# Refining a helical minibinder against a WbqC family protein

The binder in this story covers a patch of its target built from helices and loops. The helices supply Ala98, His99, Cys195, Glu196, Arg199 and Tyr202, and the loops supply Gly92, Lys93, Thr94, Pro95, Phe96, Gln131, Met176 and Pro198. It is a mixed surface: greasy and aromatic in places, with an acid and a base close together in sequence. The target is a WbqC family protein from Tunicatimonas, and the binder is a 94-residue helical minibinder. Structures and outcomes alike were computed by a prediction model, not measured, and real binding may differ.

Target sequence: MDTIALVESYYLPCLAYFASIRSSTKILLDNSETYIKQSYRNRCYILGANKIQPLSVPVHRGSGKVCTKDVRVAYGNRWQNNHWRSIASAYGKTPFFAHFADEFHDILFHQHKYLIDLNVDLLSKCLELLQWKHTIHFCQDNDTFIEKKPINDYRGQIQISETKFKNYQFQPIQYMQAFGKDFAPNLSIIDLLFCEGPRADYIIQHSLIQR

Starting binder sequence: MSKSEKYVKIAREMKRALEKNEKLVKEFYEFLKDLVESNEELKEEFEDLEEELDPKQFVIYVIFKLAQEAMNGLLEDVFKEIVKVFNEIKKEVE

The model could not place the starting design on the target with confidence, so no contacts can be assigned to its residues.

## Glu52 to Leu, Leu53 to Ala, Phe64 to Tyr, Lys65 to Glu

The first variant changed two neighbours in a binder loop and two in helix 4. The mutations removed a negative charge at 52, shortened a greasy side chain at 53, added a hydroxyl at 64 and reversed the charge at 65. The old residues had no reliable contacts to compare. This variant was predicted to bind worse, so the starting design was kept. The new placement was uncertain too, and the cause stays open.

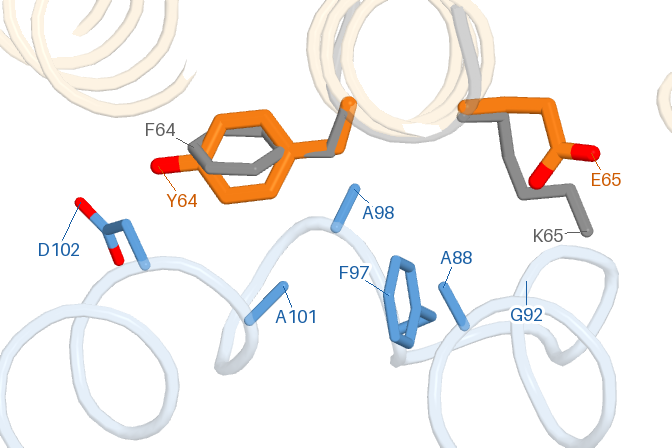
Phe64 to Tyr and Lys65 to Glu, with old side chains gray, new ones orange and the target's residues, including Gly92, Phe97, Ala98 and Asp102, blue; the old binder is laid onto the new pose. Here and below, any dashes link polar atoms that lie close in one sampled model; only those that persist from model to model count as bonds in the text.

## Tyr61 to Asp, Phe64 to Tyr

Both mutations sat in helix 4 of the starting design. Tyr61 gave up a large aromatic ring for a small acid, while Phe64 kept its ring and gained a hydroxyl. Neither old residue had a dependable contact. Predicted binding was weaker, and the starting design remained the reference. Again the model found no trustworthy placement, so the contacts cannot say which mutation mattered.

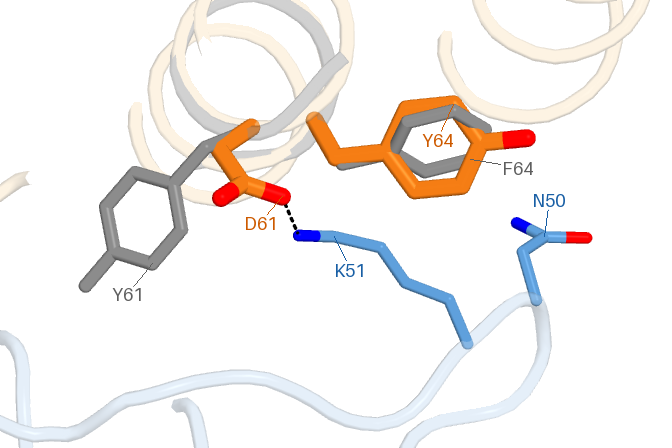
Tyr61 to Asp and Phe64 to Tyr, with the target's Asn50 and Lys51 and the old binder laid onto the new pose.

## Arg12 to His, Phe64 to Leu

This variant reached into helix 1, replacing Arg12 with the smaller, less strongly basic His, and swapped the aromatic Phe64 of helix 4 for Leu. What the old pair touched was unknown. The result was predicted to bind worse than the starting design, which stayed the best design so far. With no settled pose before or after, no contact accounts for the drop.

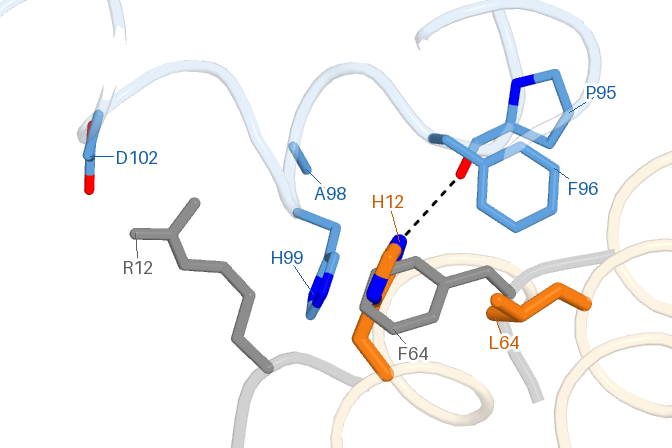
Arg12 to His and Phe64 to Leu, near the target's Pro95, Phe96, Ala98, His99 and Asp102.

## Leu49 to Phe, Glu52 to Lys

Here both mutations fell in the loop before helix 4. Leu49 became a bulkier aromatic, and Glu52 had its charge reversed. The old residues still had no assigned partners. The model expected weaker binding, and the variant was set aside. If position 52 lies near Arg199 of the target, as drawn, a Lys there might be repelled, but that is only an inference from an uncertain pose.

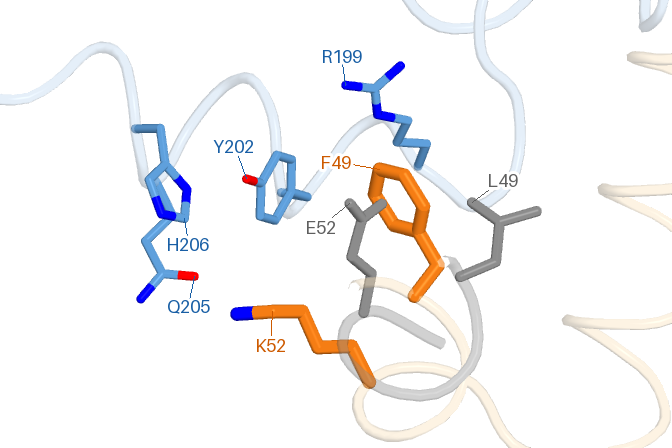
Leu49 to Phe and Glu52 to Lys, near the target's Arg199, Tyr202, Gln205 and His206.

## Glu52 to Met, Gln57 to Ser, Lys65 to Gly

The loop residue Glu52 became an uncharged Met. In helix 4, Gln57 was cut down to Ser, and Lys65 lost its side chain altogether. No old contact could be named with confidence. This variant, too, was predicted to bind worse, leaving the starting design in place. Three simultaneous changes and an unsettled pose prevent any finer reading.

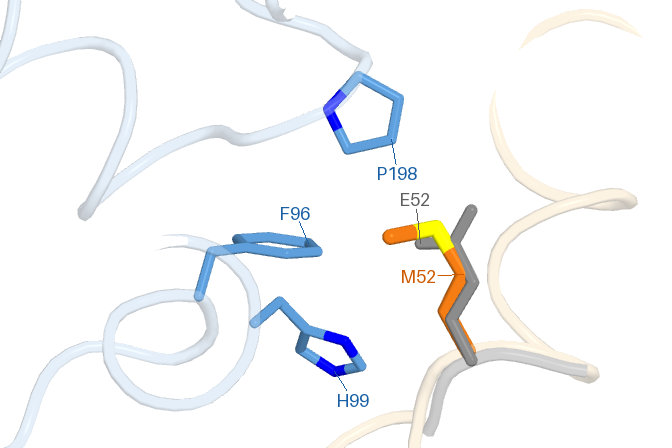
Glu52 to Met, near the target's Phe96, His99 and Pro198, with the old binder laid onto the new pose.

## Leu49 to Met, Glu52 to Asp, Gln57 to Ala, Tyr61 to Leu

Two of these mutations were mild: Leu49 to Met stayed greasy, and Glu52 to Asp kept its charge on a shorter side chain. The helix 4 pair changed more, with Gln57 losing its polar group and Tyr61 its ring. Their earlier contacts were unknown. Predicted binding fell, and the starting design was carried forward once more. The model offered no firm contacts to explain it.

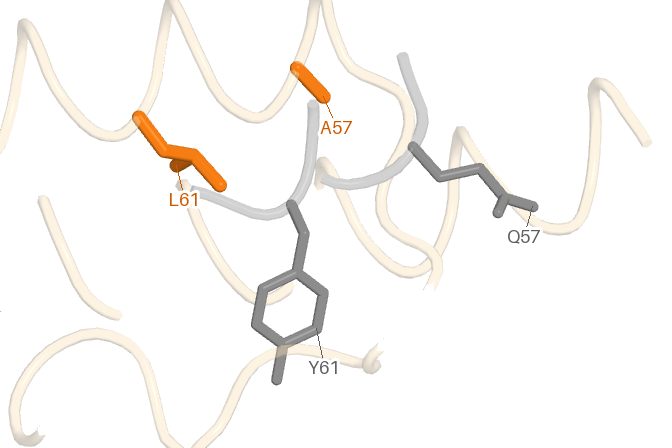
Tyr61 to Leu and Gln57 to Ala, with the old binder laid onto the new pose and no target residue close enough to be drawn.

## Arg12 to Leu, Gln57 to Asn

In helix 1, the charged Arg12 became a greasy Leu; in helix 4, Gln57 became Asn, a shorter side chain with the same polar group. Both started without assigned contacts. This variant was predicted to bind far better and became the best design so far. The binder now had a confident placement: Leu12 rested against the target's Ala98, while Asn57 hydrogen-bonded to Gln131 and leaned on Pro198. Greasy and polar groups each meeting their like probably helped, though the two mutations were not separated.

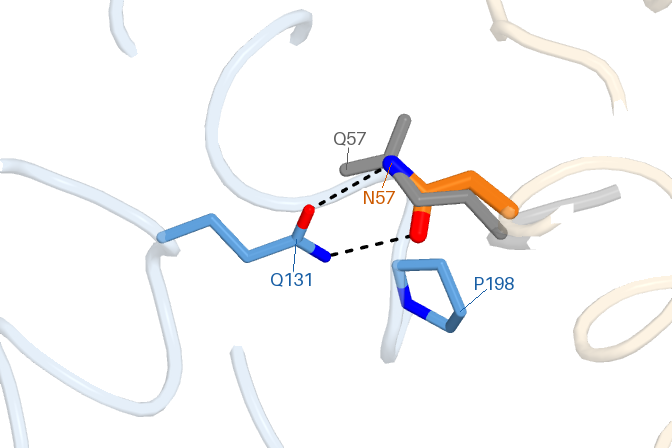
Gln57 to Asn, beside the target's Gln131 and Pro198.

## Phe64 to Gly, Ala67 to Met, Met71 to Arg

All three mutations lay along helix 4. Phe64 had been sitting against the target's Phe96 and His99, whereas Ala67 and Met71 had no steady contact. The variant was predicted to bind better and took over as the best design so far. Gly64 kept only light contact with Pro95 and Phe96, Met67 settled on Pro95, and Arg71 grazed Gly92, Lys93 and Thr94. Elsewhere, Leu49 reached Arg199 and Tyr61 reached Glu196, while Lys15 lost its hydrogen bonds to His99 and Ile60 its contact there. The new contacts may outweigh the lost ones, but no single mutation can be credited.

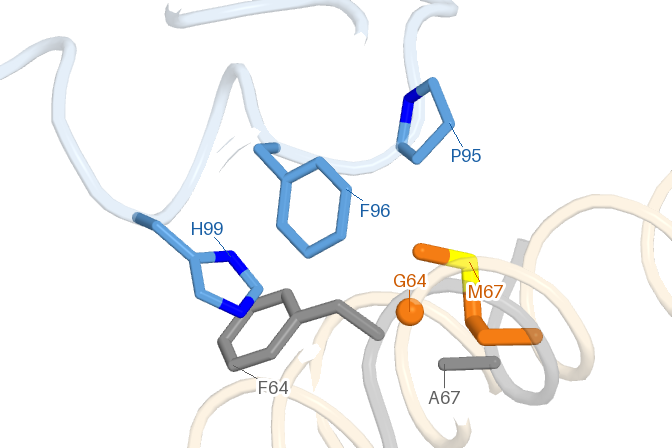
Phe64 to Gly and Ala67 to Met, near the target's Pro95, Phe96 and His99.

## Glu45 to Met, Gln68 to Ala

Glu45, in helix 3, had no steady contact with the target. Gln68, in helix 4, hydrogen-bonded to the backbone of the target's Lys93 and rested on Pro95. With both replaced, predicted binding was stronger, and this variant became the new reference. Met45 still touched nothing steadily, and Ala68 kept Pro95 but not the hydrogen bond. Lys65 of the binder gained a salt bridge with the target's Glu196, as Leu49 let go of Arg199. That pairing of opposite charges is a plausible source of the gain.

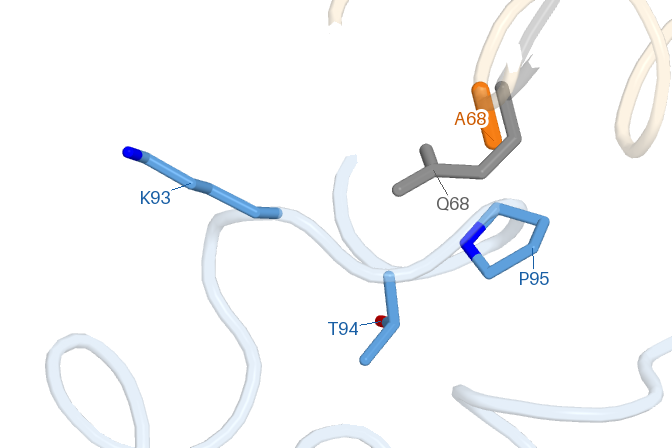
Gln68 to Ala, near the target's Lys93, Thr94 and Pro95.

## Glu52 to Trp, Asn57 to Glu

Glu52 now formed a salt bridge with the target's Arg199 and lay against Tyr202; Asn57 held its hydrogen bond to Gln131 and its contact with Pro198. This variant put a large, uncharged aromatic at 52 and an acid at 57. It was predicted to bind far worse and was dropped. The confident placement disappeared as well. Trp cannot replace the charge that faced Arg199, which may be part of the cause, but the share owed to position 57 is unknown.

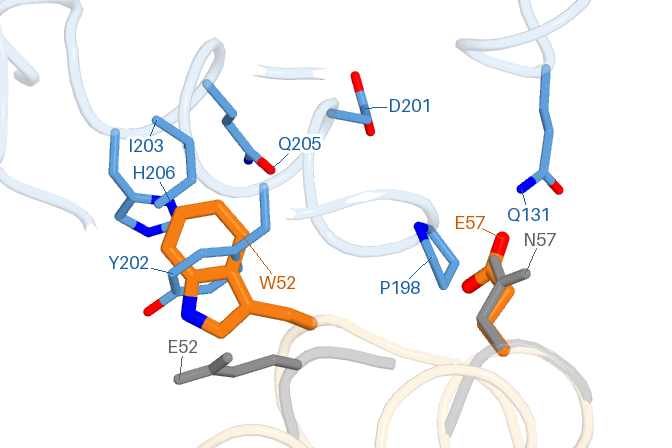
Glu52 to Trp and Asn57 to Glu, near the target's Gln131, Pro198, Tyr202 and His206, with the variant laid onto the earlier design's pose.

## Leu12 to Arg, Met67 to Trp

Leu12 lay against the target's Ala98 and His99, and Met67 made slight contact with Pro95. The first mutation restored the starting design's Arg; the second introduced a broad aromatic. Predicted binding was far weaker, so the best design so far was unchanged. Yet Arg12 formed a salt bridge with the target's Asp102, Trp67 met Pro95 and Ala98, and Lys15 and Ile60 gained contacts too. Counting contacts does not explain this loss.

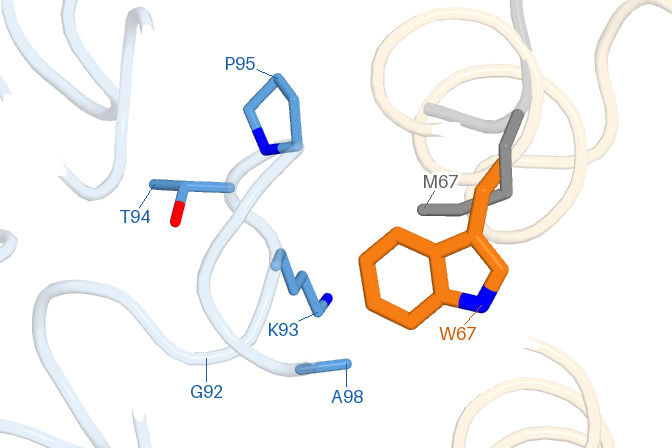
Met67 to Trp, near the target's Gly92, Lys93, Thr94, Pro95 and Ala98.

## Leu53 to Tyr, Tyr61 to Glu, Lys65 to Arg

Leu53, in the loop, rested on the target's Arg199. Tyr61 touched Phe96, Glu196, Pro198 and Arg199 and hydrogen-bonded to Glu196, while Lys65 lay on Pro95 and paired with Glu196. The variant was predicted to bind far worse, and it was not kept. Its placement was no longer reliable. An acid at 61 would put like charge near Glu196, a likely penalty, although the other two mutations may have contributed.

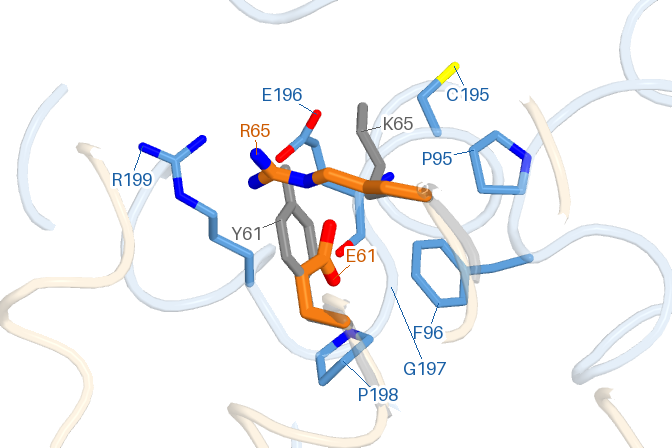
Tyr61 to Glu and Lys65 to Arg, near the target's Pro95, Phe96, Glu196, Pro198 and Arg199, with the variant laid onto the earlier design's pose.

## Glu51 to Lys, Asn72 to Gln, Leu74 to Glu, Lys90 to Tyr

These mutations were spread over the loop at 51, helix 4, the loop at 74 and helix 5. None of the old residues had a steady contact with the target. The variant was predicted to bind better and became the best design so far. None of the new residues made a steady contact either, so the interface does not explain the improvement.

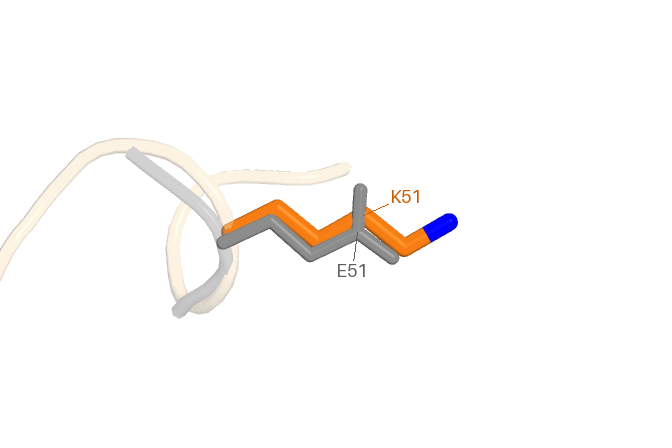
Glu51 to Lys, with no target residue close enough to be drawn.

## Asn21 to Ser, Lys65 to Met, Tyr90 to Lys

Asn21, in a loop, and Tyr90, in helix 5, did not steadily touch the target. Lys65 rested on Pro95 and held its salt bridge with Glu196. The mutation at 90 restored the starting residue. Altogether the variant was predicted to bind far worse, and the previous design stood. Met65 still lay on Pro95 but could not pair with Glu196; that lost charge is a likely contributor, with the effects of the other two unresolved.

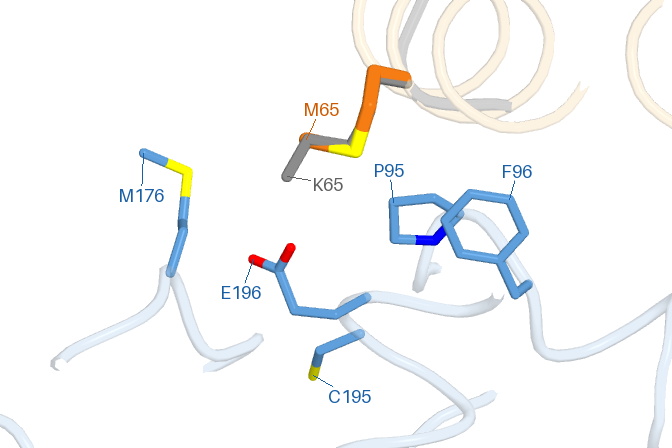
Lys65 to Met, near the target's Pro95, Phe96, Met176, Cys195 and Glu196.

## Leu12 to Tyr, Lys65 to Ile

Leu12 was still set against the target's Ala98 and His99, and Lys65 against Pro95 with its salt bridge to Glu196. One mutation brought in a larger, polar-tipped aromatic, the other a greasy side chain without charge. The outcome was a prediction of worse binding, so neither was adopted. Tyr12 made only faint contact with Ala98, and Ile65 kept Pro95 alone. Lost charge pairing and poorer contact at 12 may both have played a part.

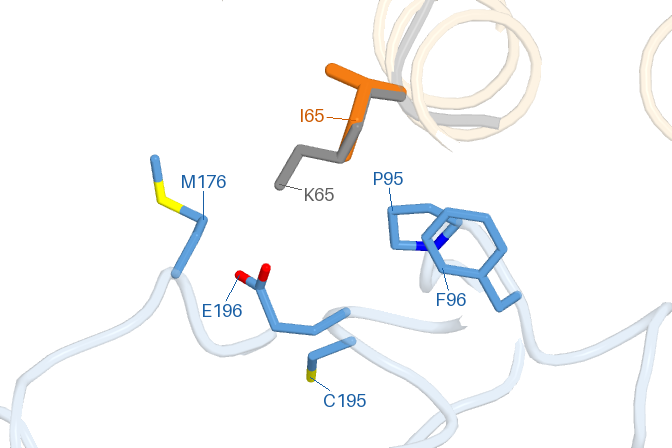
Lys65 to Ile, near the target's Pro95, Phe96, Met176, Cys195 and Glu196.

## Leu49 to His, Glu52 to Tyr, Asn57 to Ile, Tyr61 to Asp

Leu49 brushed the target's Arg199, and Glu52 paired with that same residue while touching Tyr202. Asn57 bonded to Gln131 and met Pro198; Tyr61 spanned Phe96, Glu196, Pro198 and Arg199, with a hydrogen bond to Glu196. Changing all four gave a variant predicted to bind far worse, and it was rejected. No contact could be assigned with confidence afterwards. Losing the acid opposite Arg199 is one plausible reason among several.

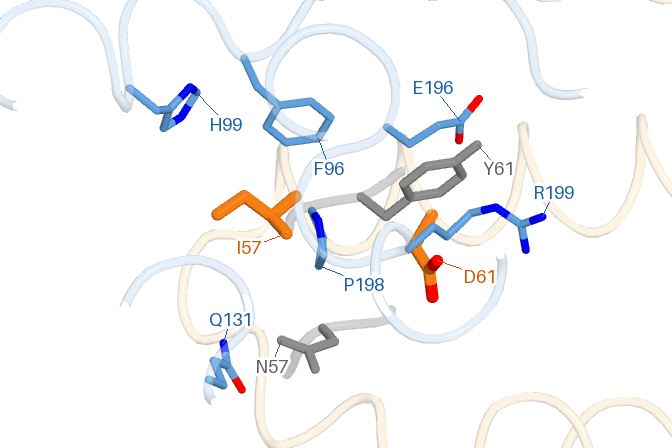
Tyr61 to Asp and Asn57 to Ile, near the target's Phe96, His99, Gln131, Glu196, Pro198 and Arg199.

## The best design overall

The best design was the variant with Lys51, Gln72, Glu74 and Tyr90, which also carried the earlier accepted mutations. It was predicted to bind far better than the starting design, with a confident interface.

Final binder sequence: MSKSEKYVKIALEMKRALEKNEKLVKEFYEFLKDLVESNEELKEMFEDLEKELDPKNFVIYVIGKLMAEARQGELEDVFKEIVKVFNEIYKEVE

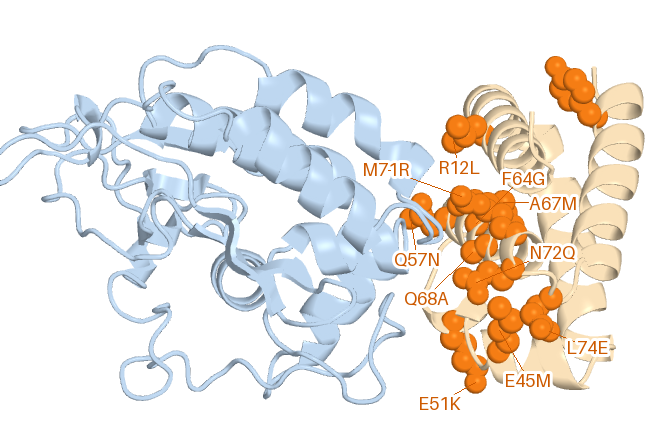
The whole final complex, with the target pale blue, the binder pale orange and the side chains that differ from the start shown as orange spheres.

## What this target wants from a binder

The predictions favor a greasy residue at binder position 12, where Leu meets the target's Ala98 and His99; His, Arg and Tyr all appeared in weaker variants, though always with other mutations. They favor a compact polar residue at 57, where Asn reaches Gln131 and Pro198. Ser, Ala, Glu and Ile fared worse there, again in company.

Charge placement appears to matter most around Glu196 and Arg199. The predictions favor Lys at 65 facing Glu196 and Glu at 52 facing Arg199, and they advise against giving up either charge. Even charge-keeping swaps, Arg at 65 and Asp at 52, came in losing variants, but neither was tested alone. Tyr61 ties the patch together with its ring and its hydrogen bond to Glu196, and no variant that replaced it with Asp, Glu or Leu did better.

Around these, Leu53 rests on Arg199, Ile60 on Pro198, Lys15 on His99 and Ala68 on Pro95, while Arg71 hydrogen-bonds to the backbone of Gly92. A large aromatic at 64 seems unnecessary, since Gly was accepted there alongside two other mutations. Finally, more contacts did not always mean stronger predicted binding, and changes away from the interface sometimes accompanied gains that the contacts cannot explain.